# Editing a minibinder against a phosphoribosyltransferase domain-containing protein

The target is a phosphoribosyltransferase domain-containing protein from unclassified Acidobacteriota.

Target sequence: MKPLKVLFKPEAIARRVRELGRQISRDFRGQTLDVVVLIDNGYIFMADLVRALDVPTRCHFIRTETRDITDPNTGKERKEIFYTPEIAAEDKNILLVDGVLQSGITTDFLLRRIYLHRPRTVKTVVCIDKPGERKVFLEPDYWAFRLASNSVVVGYGLSWDGLHGNLPYLGTWAAAPAAAPVKKVPAPPSRARAAKPKAKAKKGRK

Starting binder sequence: SMDNLELMRYLIDQYEKDAKAFGEKQASLLNRILDKKYSKEEKAEAAKEMIKDAEKFAKKAEKNLKEIKEYMKKVLEELK

Computed backbone of the complex, before any changes:
Amino acid sequence: MKPLKVLFKPEAIARRVRELGRQISRDFRGQTLDVVVLIDNGYIFMADLVRALDVPTRCHFIRTETRDITDPNTGKERKEIFYTPEIAAEDKNILLVDGVLQSGITTDFLLRRIYLHRPRTVKTVVCIDKPGERKVFLEPDYWAFRLASNSVVVGYGLSWDGLHGNLPYLGTWAAAPAAAPVKKVPAPPSRARAAKPKAKAKKGRK
Amino acid sequence: SMDNLELMRYLIDQYEKDAKAFGEKQASLLNRILDKKYSKEEKAEAAKEMIKDAEKFAKKAEKNLKEIKEYMKKVLEELK
Repeated sequence: MKPLKVLFKPEAIARRVRELGRQISRDFRGQTLDVVVLIDNGYIFMADLVRALDVPTRCHFIRTETRDITDPNTGKERKEIFYTPEIAAEDKNILLVDGVLQSGITTDFLLRRIYLHRPRTVKTVVCIDKPGERKVFLEPDYWAFRLASNSVVVGYGLSWDGLHGNLPYLGTWAAAPAAAPVKKVPAPPSRARAAKPKAKAKKGRK
Repeated sequence: SMDNLELMRYLIDQYEKDAKAFGEKQASLLNRILDKKYSKEEKAEAAKEMIKDAEKFAKKAEKNLKEIKEYMKKVLEELK
């Protein structure tokens, strides 16, 4: 593993979080926010962000999971995305928080589930946005940092192979292999995020 | 049903946000092409990026609009 390169120091992260907190607080002045975090990568960013909000805030912590489901009619296996616990979103201002947004597939599924509960508003905020990796129509309403690169980002709650999420900064590897075939590099740790099981999550991916 | 209306609203909301981001990026790249401080090579790279970005947007828009149309058909059937 090559040495980590620092992308954003703790001071830069703190400044962006304060700026986002002020902006979101202005946008929701006089209102209550229900903040929903995808906890696997978002827990540190969410913790800092909510402490920068100047509006009444409820916090919800969800996890997504992909499950193998056997179709009782055909016997075929498919993968479905689930999330837990269920969020009481009706007539609420929902702020969905994630550590990183890349393809958007899991976030798209989750947002559809949230919309079905008829919230008052839905906004998204991400710590790291990689719009070049997007595969669905999904634009975050707020972001701390936007990157053109597809390099792996770790630290500040973002982990790779379960490691490095405890780093106080956001870092990456200086990857020679972004241009070369990857044969022995471990697979990226990311997984598609799931909607709740009783939601109309459809066939698993592929 | 109300579920079909909410999903259609979601899809329309995402199209609006993505279209705005697309337009802003295209305008920024075009401004680079128009700015004398950039080399001919830098301007060519901006033009290549504009084309690539437009093709990517068009593919996503085709999928999104097809899905919106399907929900419109479901809503129309429900109004009969």

Every structure and binding outcome described here comes from computation rather than experiment.

## Trial 1: K60E

With K60E, the binder is predicted to grip the target far worse. In the parent sequence, Lys60 on the second helix rests against target Val136 and Phe137. The glutamate variant cannot be placed on the target with confidence. A plausible reading is that a shorter, negatively charged side chain suits this hydrophobic loop poorly.

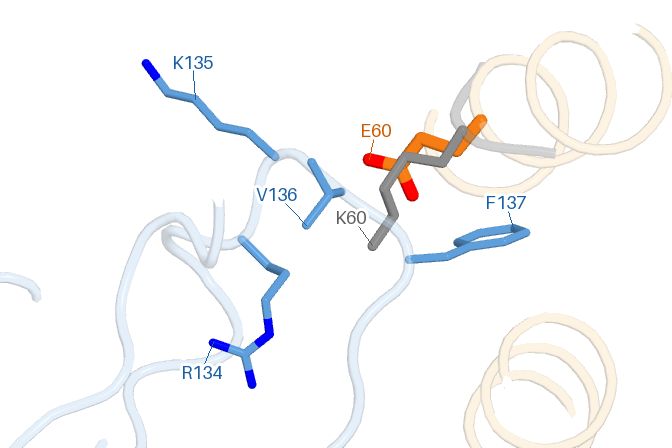
K60E overlaid on the parent pose, with the old side chain in gray, the new one in orange and target Arg134, Lys135, Val136 and Phe137 in blue. Only one of the repeated predictions is pictured each time, with dashes for its possible hydrogen bonds; the text goes by what most predictions agree on, which may be fewer bonds.

## Trial 2: E67A

In predicted binding, the E67A variant is impaired. Glu67, farther along the binder's second helix, forms a salt bridge with target Arg112. Alanine has neither the charge nor the reach for that pairing, which may be why no reliable binding pose emerges.

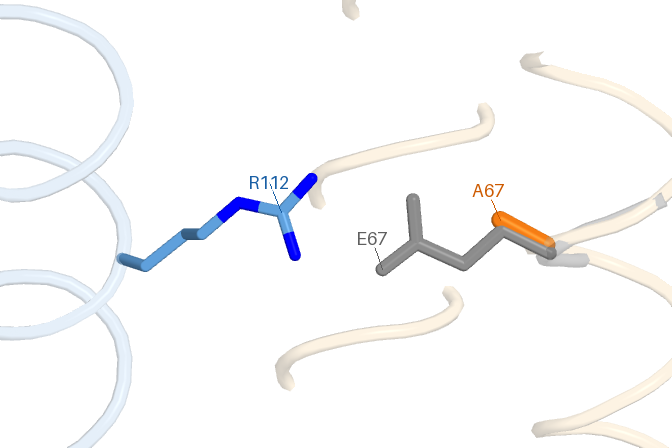
E67A overlaid on the parent pose, beside target Arg112.

## Trial 3: E67N

Once E67N is introduced, the design is expected to bind much more weakly. Asparagine is polar, but it is neutral and shorter than glutamate, so it cannot reproduce the salt bridge to target Arg112. The variant's placement is uncertain, and contacts do not explain why it fares worse than alanine.

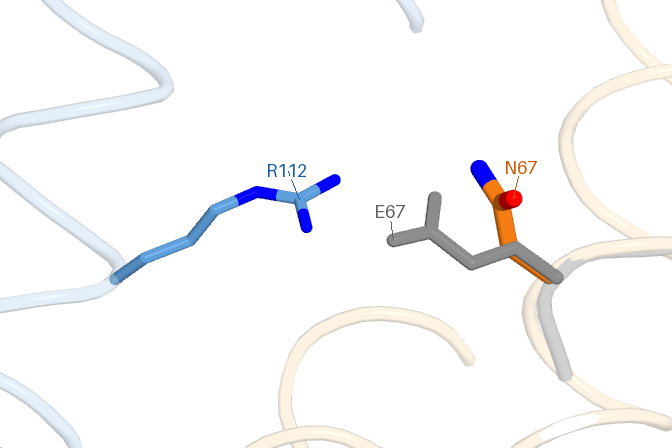
E67N and target Arg112, shown in the parent pose.

## Trial 4: L7W

With L7W, the modelled grip on the target is far poorer. Leu7, on the binder's first helix, lies against Arg112 and Leu116 of a target helix. Tryptophan is also hydrophobic, but its rigid double ring probably needs more room than this site offers, and the variant has no well-defined pose.

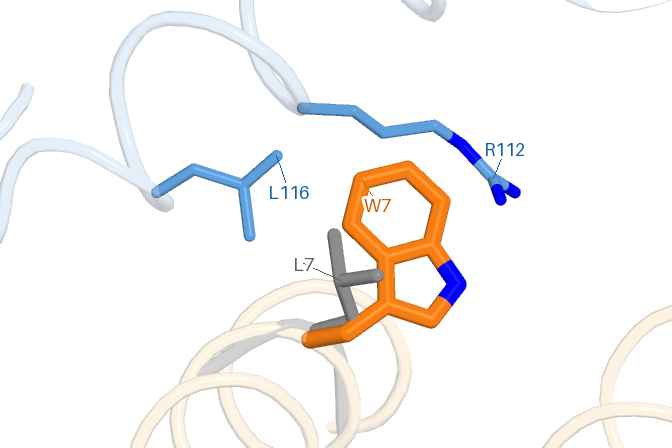
L7W superimposed on the parent pose, near target Arg112 and Leu116.

## Trial 5: Y10D

Computed binding is severely impaired in the Y10D variant. Tyr10, on the binder's first helix, nestles among target Asp108, Leu111, Arg112 and Tyr115, and hydrogen bonds to Asp108. With aspartate, no dependable complex is predicted. The edit likely costs twice, removing a broad aromatic surface and bringing a negative charge toward an acidic target residue.

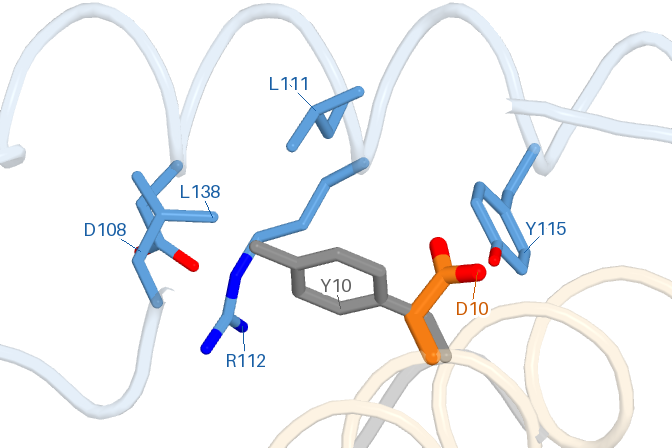
Y10D in the parent pose, among target Asp108, Leu111, Arg112 and Tyr115.

## Trial 6: K60Q

Once K60Q is introduced, the design becomes a weaker binder in the prediction. Its pose is too uncertain to tell whether glutamine keeps lysine's contacts with target Val136 and Phe137. Glutamine resembles glutamate in size but does less harm, suggesting that negative charge accounts for part of the K60E penalty.

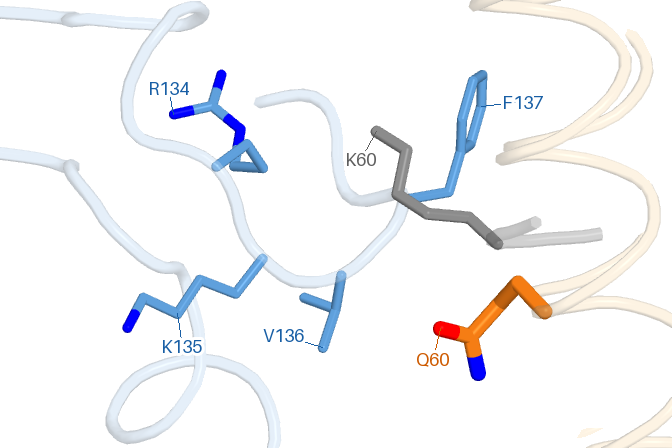
K60Q beside the target loop from Arg134 to Phe137.

## Trial 7: K17H

With K17H, the binder is expected to hold the target far less well. Lys17, on its first helix, forms a salt bridge with target Asp141, although it also lies near the like charge of target Lys123. Histidine is shorter and mostly neutral, so it probably replaces that bridge poorly. The variant's own contacts cannot be assigned reliably.

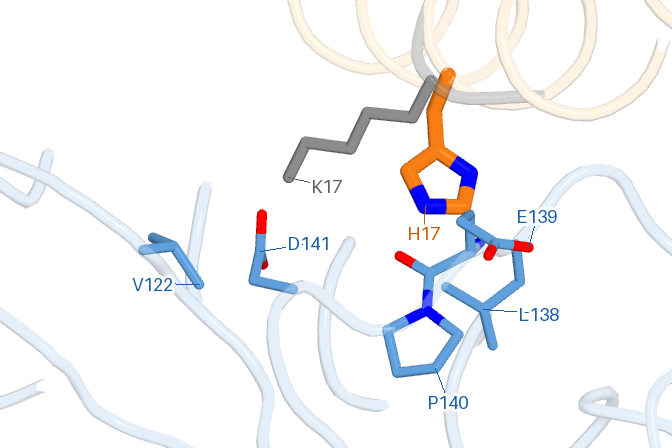
K17H overlaid on the parent pose, near target Val122, Glu139 and Asp141.

## Trial 8: R9Y

Binding-wise, the R9Y variant is predicted to be impaired. Arg9, on the binder's first helix, only grazes target Tyr115, whereas the new tyrosine packs against it. These contacts do not explain the decline, but they show that added packing need not make a better design.

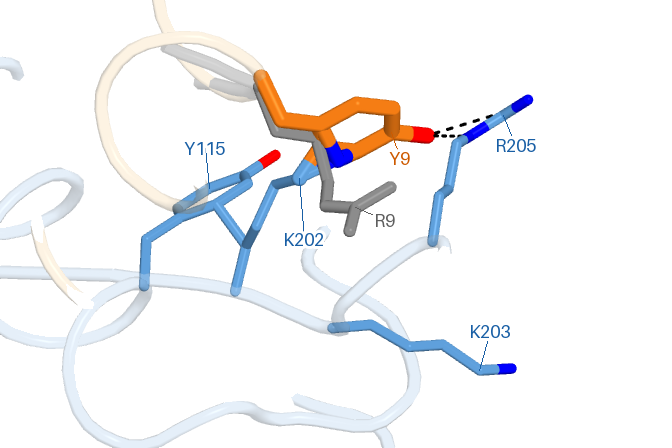
R9Y with target Tyr115, Lys202, Lys203 and Arg205.

## Trial 9: L7F

Once L7F is introduced, modelled binding becomes much weaker. Leucine's fit against target Arg112 and Leu116 gives way to an uncertain pose, as it does with tryptophan. The two aromatic edits together suggest that size and shape matter at binder position 7, and that hydrophobicity alone is insufficient.

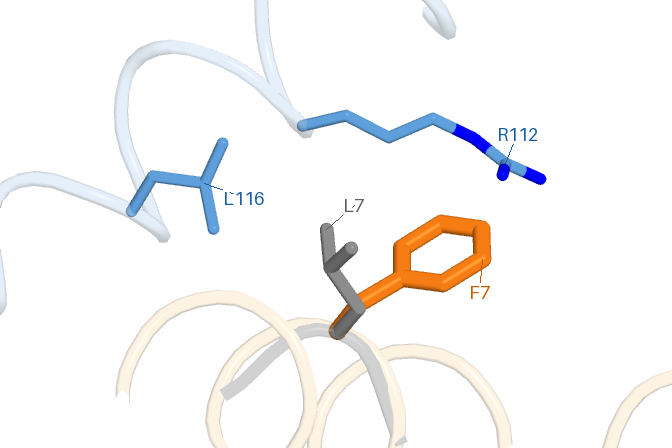
L7F laid onto the parent pose, next to target Arg112 and Leu116.

## Trial 10: L11F

With L11F, the binder's predicted grip is worse. Leu11, on its first helix, makes only glancing contact with target Arg112, while phenylalanine presses against that residue. Binder Lys17 also ceases to sit close to the like charge of target Lys123. Both changes look favorable, so the contacts leave this result unexplained.

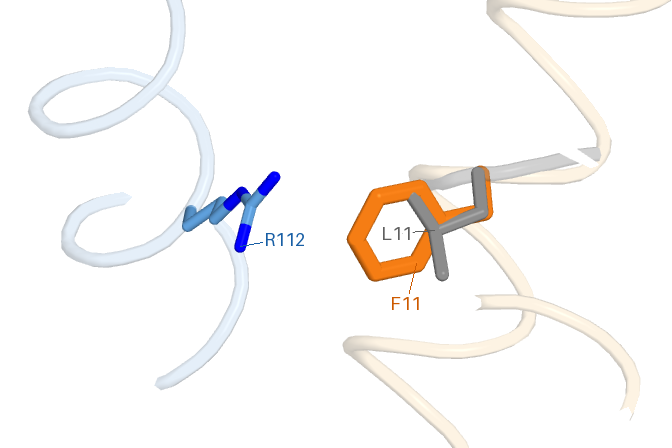
L11F beside target Arg112.

## Trial 11: E67Q

Expected binding is greatly impaired for the E67Q variant. Glutamine nearly matches glutamate in shape but cannot form the salt bridge with target Arg112, and no convincing pose is found. Alanine, asparagine and glutamine all fall short at binder position 67, which points to the negative charge as the important feature.

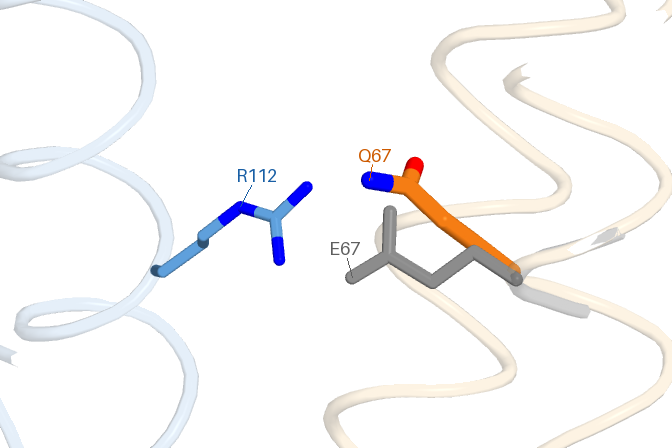
E67Q superimposed on the parent pose, with target Arg112.

## Trial 12: Q14W

Once Q14W is introduced, the design is computed to be a far weaker binder. Gln14, on the binder's first helix, lies against target Phe137. An aromatic partner for that ring might seem attractive, but the variant has no trustworthy placement. Tryptophan may simply be too bulky for this part of the interface.

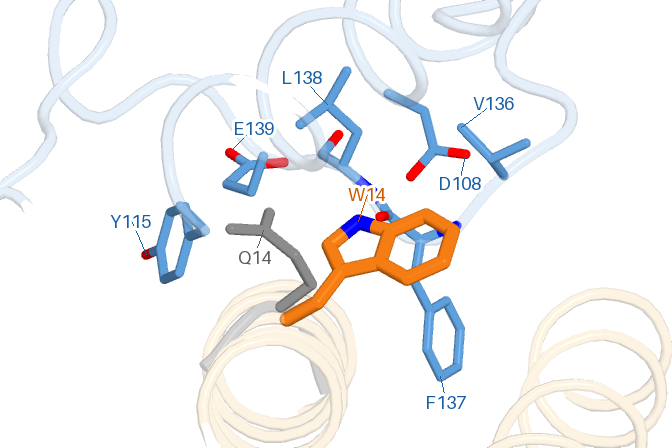
Q14W in the parent pose, with target Asp108, Tyr115 and the loop from Val136 to Glu139.

## Trial 13: E6M

With E6M, the binder is predicted to grip the target far better. Glu6, on its first helix, packs only against target Arg118. Methionine keeps that contact and also reaches target Tyr115 and Leu116, a hydrophobic patch that plausibly suits its flexible, nonpolar chain.

Elsewhere, binder Arg9 gains hydrogen bonds to the backbone of target Pro119 and Arg120, while binder Asp3 loses its salt bridge with target Arg118. The gains appear to outweigh that loss. E6M is carried forward into the parent sequence.

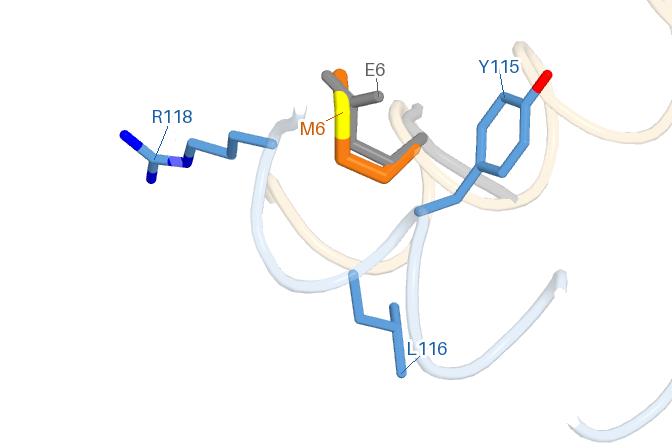
E6M with target Tyr115, Leu116 and Arg118.

## Trial 14: K60P

In modelled binding, the K60P variant is essentially unchanged from the new parent sequence. Proline keeps the contact with target Phe137 but loses the one with Val136, and binder Lys56 loses a hydrogen bond to the backbone of target Gly132. A positive charge at binder position 60 thus seems dispensable, at least with Met6 present. Proline's compact nonpolar ring may be enough, although it often strains helices. The edit is not kept.

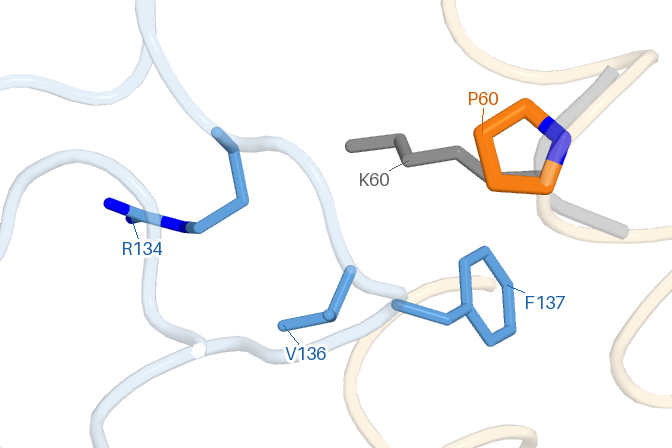
K60P near target Arg134, Val136 and Phe137.

## Trial 15: K17H

Once K17H is introduced alongside Met6, predicted binding becomes weaker. In this parent sequence, binder Lys17 packs against target Asp141, forms a salt bridge with it and hydrogen bonds to the backbone of target Val122. Histidine offers only a hydrogen bond to Asp141. The edit loses ground in both backgrounds, suggesting that lysine's reach and charge outweigh any repulsion from target Lys123.

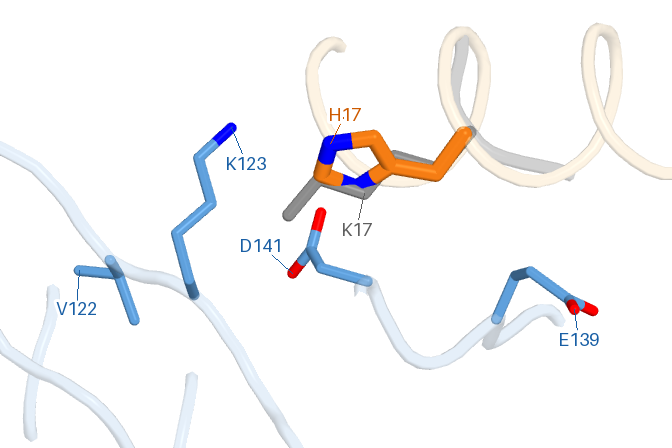
K17H among target Val122, Lys123, Glu139 and Asp141.

## Trial 16: D18V

With D18V, the computed grip on the target is better. Asp18, on the binder's first helix, touches target Phe137 and Leu138 and hydrogen bonds to the backbone of Leu138 and Glu139, but its charge sits near that of Glu139. Valine gives up those bonds and packs against all three residues, probably relieving repulsion while matching the loop's nonpolar side chains.

Binder Gln14 and Lys60 also gain hydrogen bonds to the target backbone, at Glu139 and Arg134 respectively, while binder Lys56 loses its bond to target Gly132. D18V joins E6M in the parent sequence.

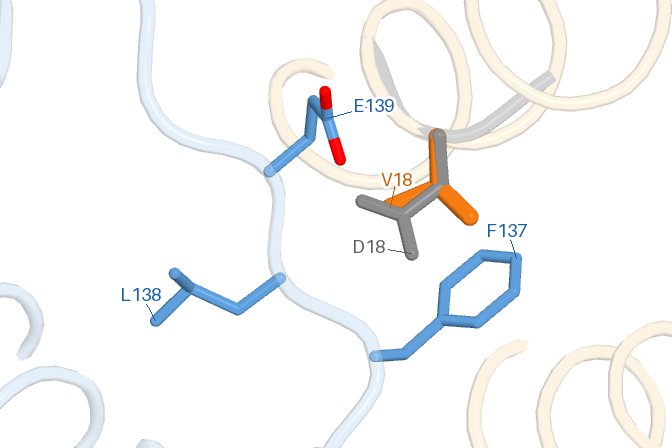
D18V beside target Phe137, Leu138 and Glu139.

## Trial 17: N64V

Binding-wise, the N64V variant is predicted to be about the same. Asn64, on the binder's second helix, leans on target Phe137, and valine does likewise. Making this contact more hydrophobic brings no evident benefit, so the parent sequence keeps asparagine.

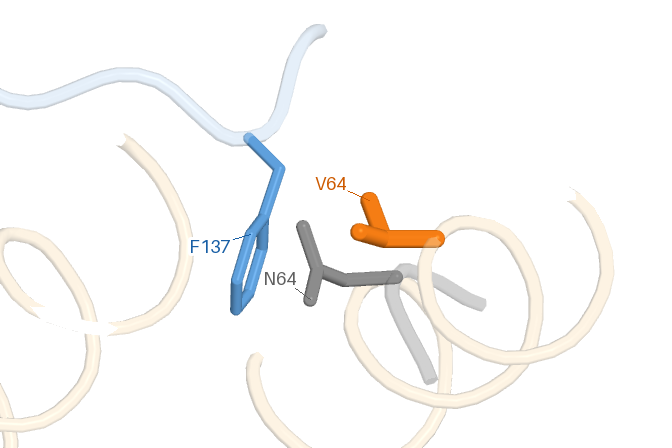
N64V next to target Phe137.

## Trial 18: A21E

Once A21E is introduced, expected binding is neither appreciably tighter nor weaker. Ala21, on the binder's first helix, touches target Glu139. Glutamate preserves that contact and adds a salt bridge with target Arg146, but also places a like charge near Glu139. Attraction and repulsion may roughly cancel, and alanine stays.

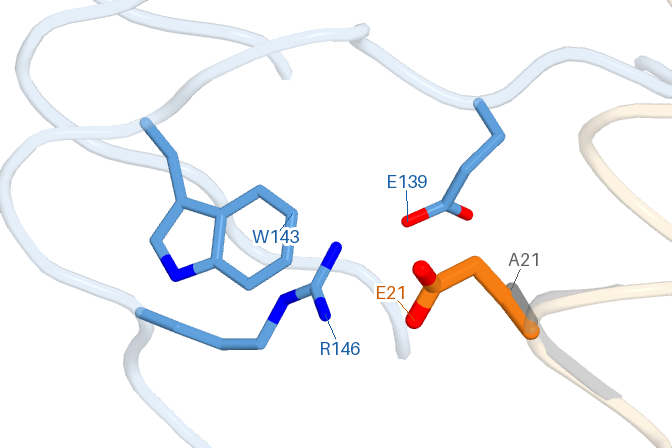
A21E with target Glu139, Trp143 and Arg146.

## The E6M/D18V design

The best design in the series carries E6M/D18V. It has a confidently modelled interface and is predicted to bind far better than the starting sequence.

Final binder sequence: SMDNLMLMRYLIDQYEKVAKAFGEKQASLLNRILDKKYSKEEKAEAAKEMIKDAEKFAKKAEKNLKEIKEYMKKVLEELK

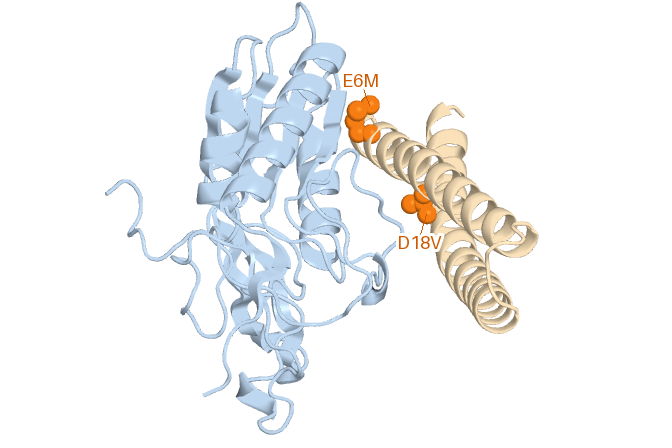
The whole complex, with the target in pale blue, the binder in pale orange and the E6M/D18V side chains as orange spheres.

## What this target wants from a binder

Along the target surface from Asp108 to Arg118, the predictions favor closely fitted packing: flexible, nonpolar methionine at binder position 6, leucine at 7 and a hydrogen-bonding tyrosine at 10. Polar contacts support this patch, with binder Arg9 reaching the target backbone and the negative charge of binder Glu67 pairing with target Arg112.

Around the loop bearing target Phe137, they favor a small hydrophobic residue, valine, at binder position 18, with glutamine at 14 and a long, positive lysine at 17 to meet target Asp141. Binder Tyr15, Phe57 and Ala61 also contact Phe137, though no trial tests them. Binder positions 21, 60 and 64 allow some latitude, accepting glutamate, proline and valine respectively with little predicted change.

The predictions argue against aromatic replacements at binder positions 7, 9, 11 and 14, acidic side chains at 6, 10, 18 and 60, glutamine at 60, and removing the charge at 17 or 67. Overall, they favor covering the target's nonpolar patches with side chains that fit, while preserving the salt bridges to its Arg112 and Asp141.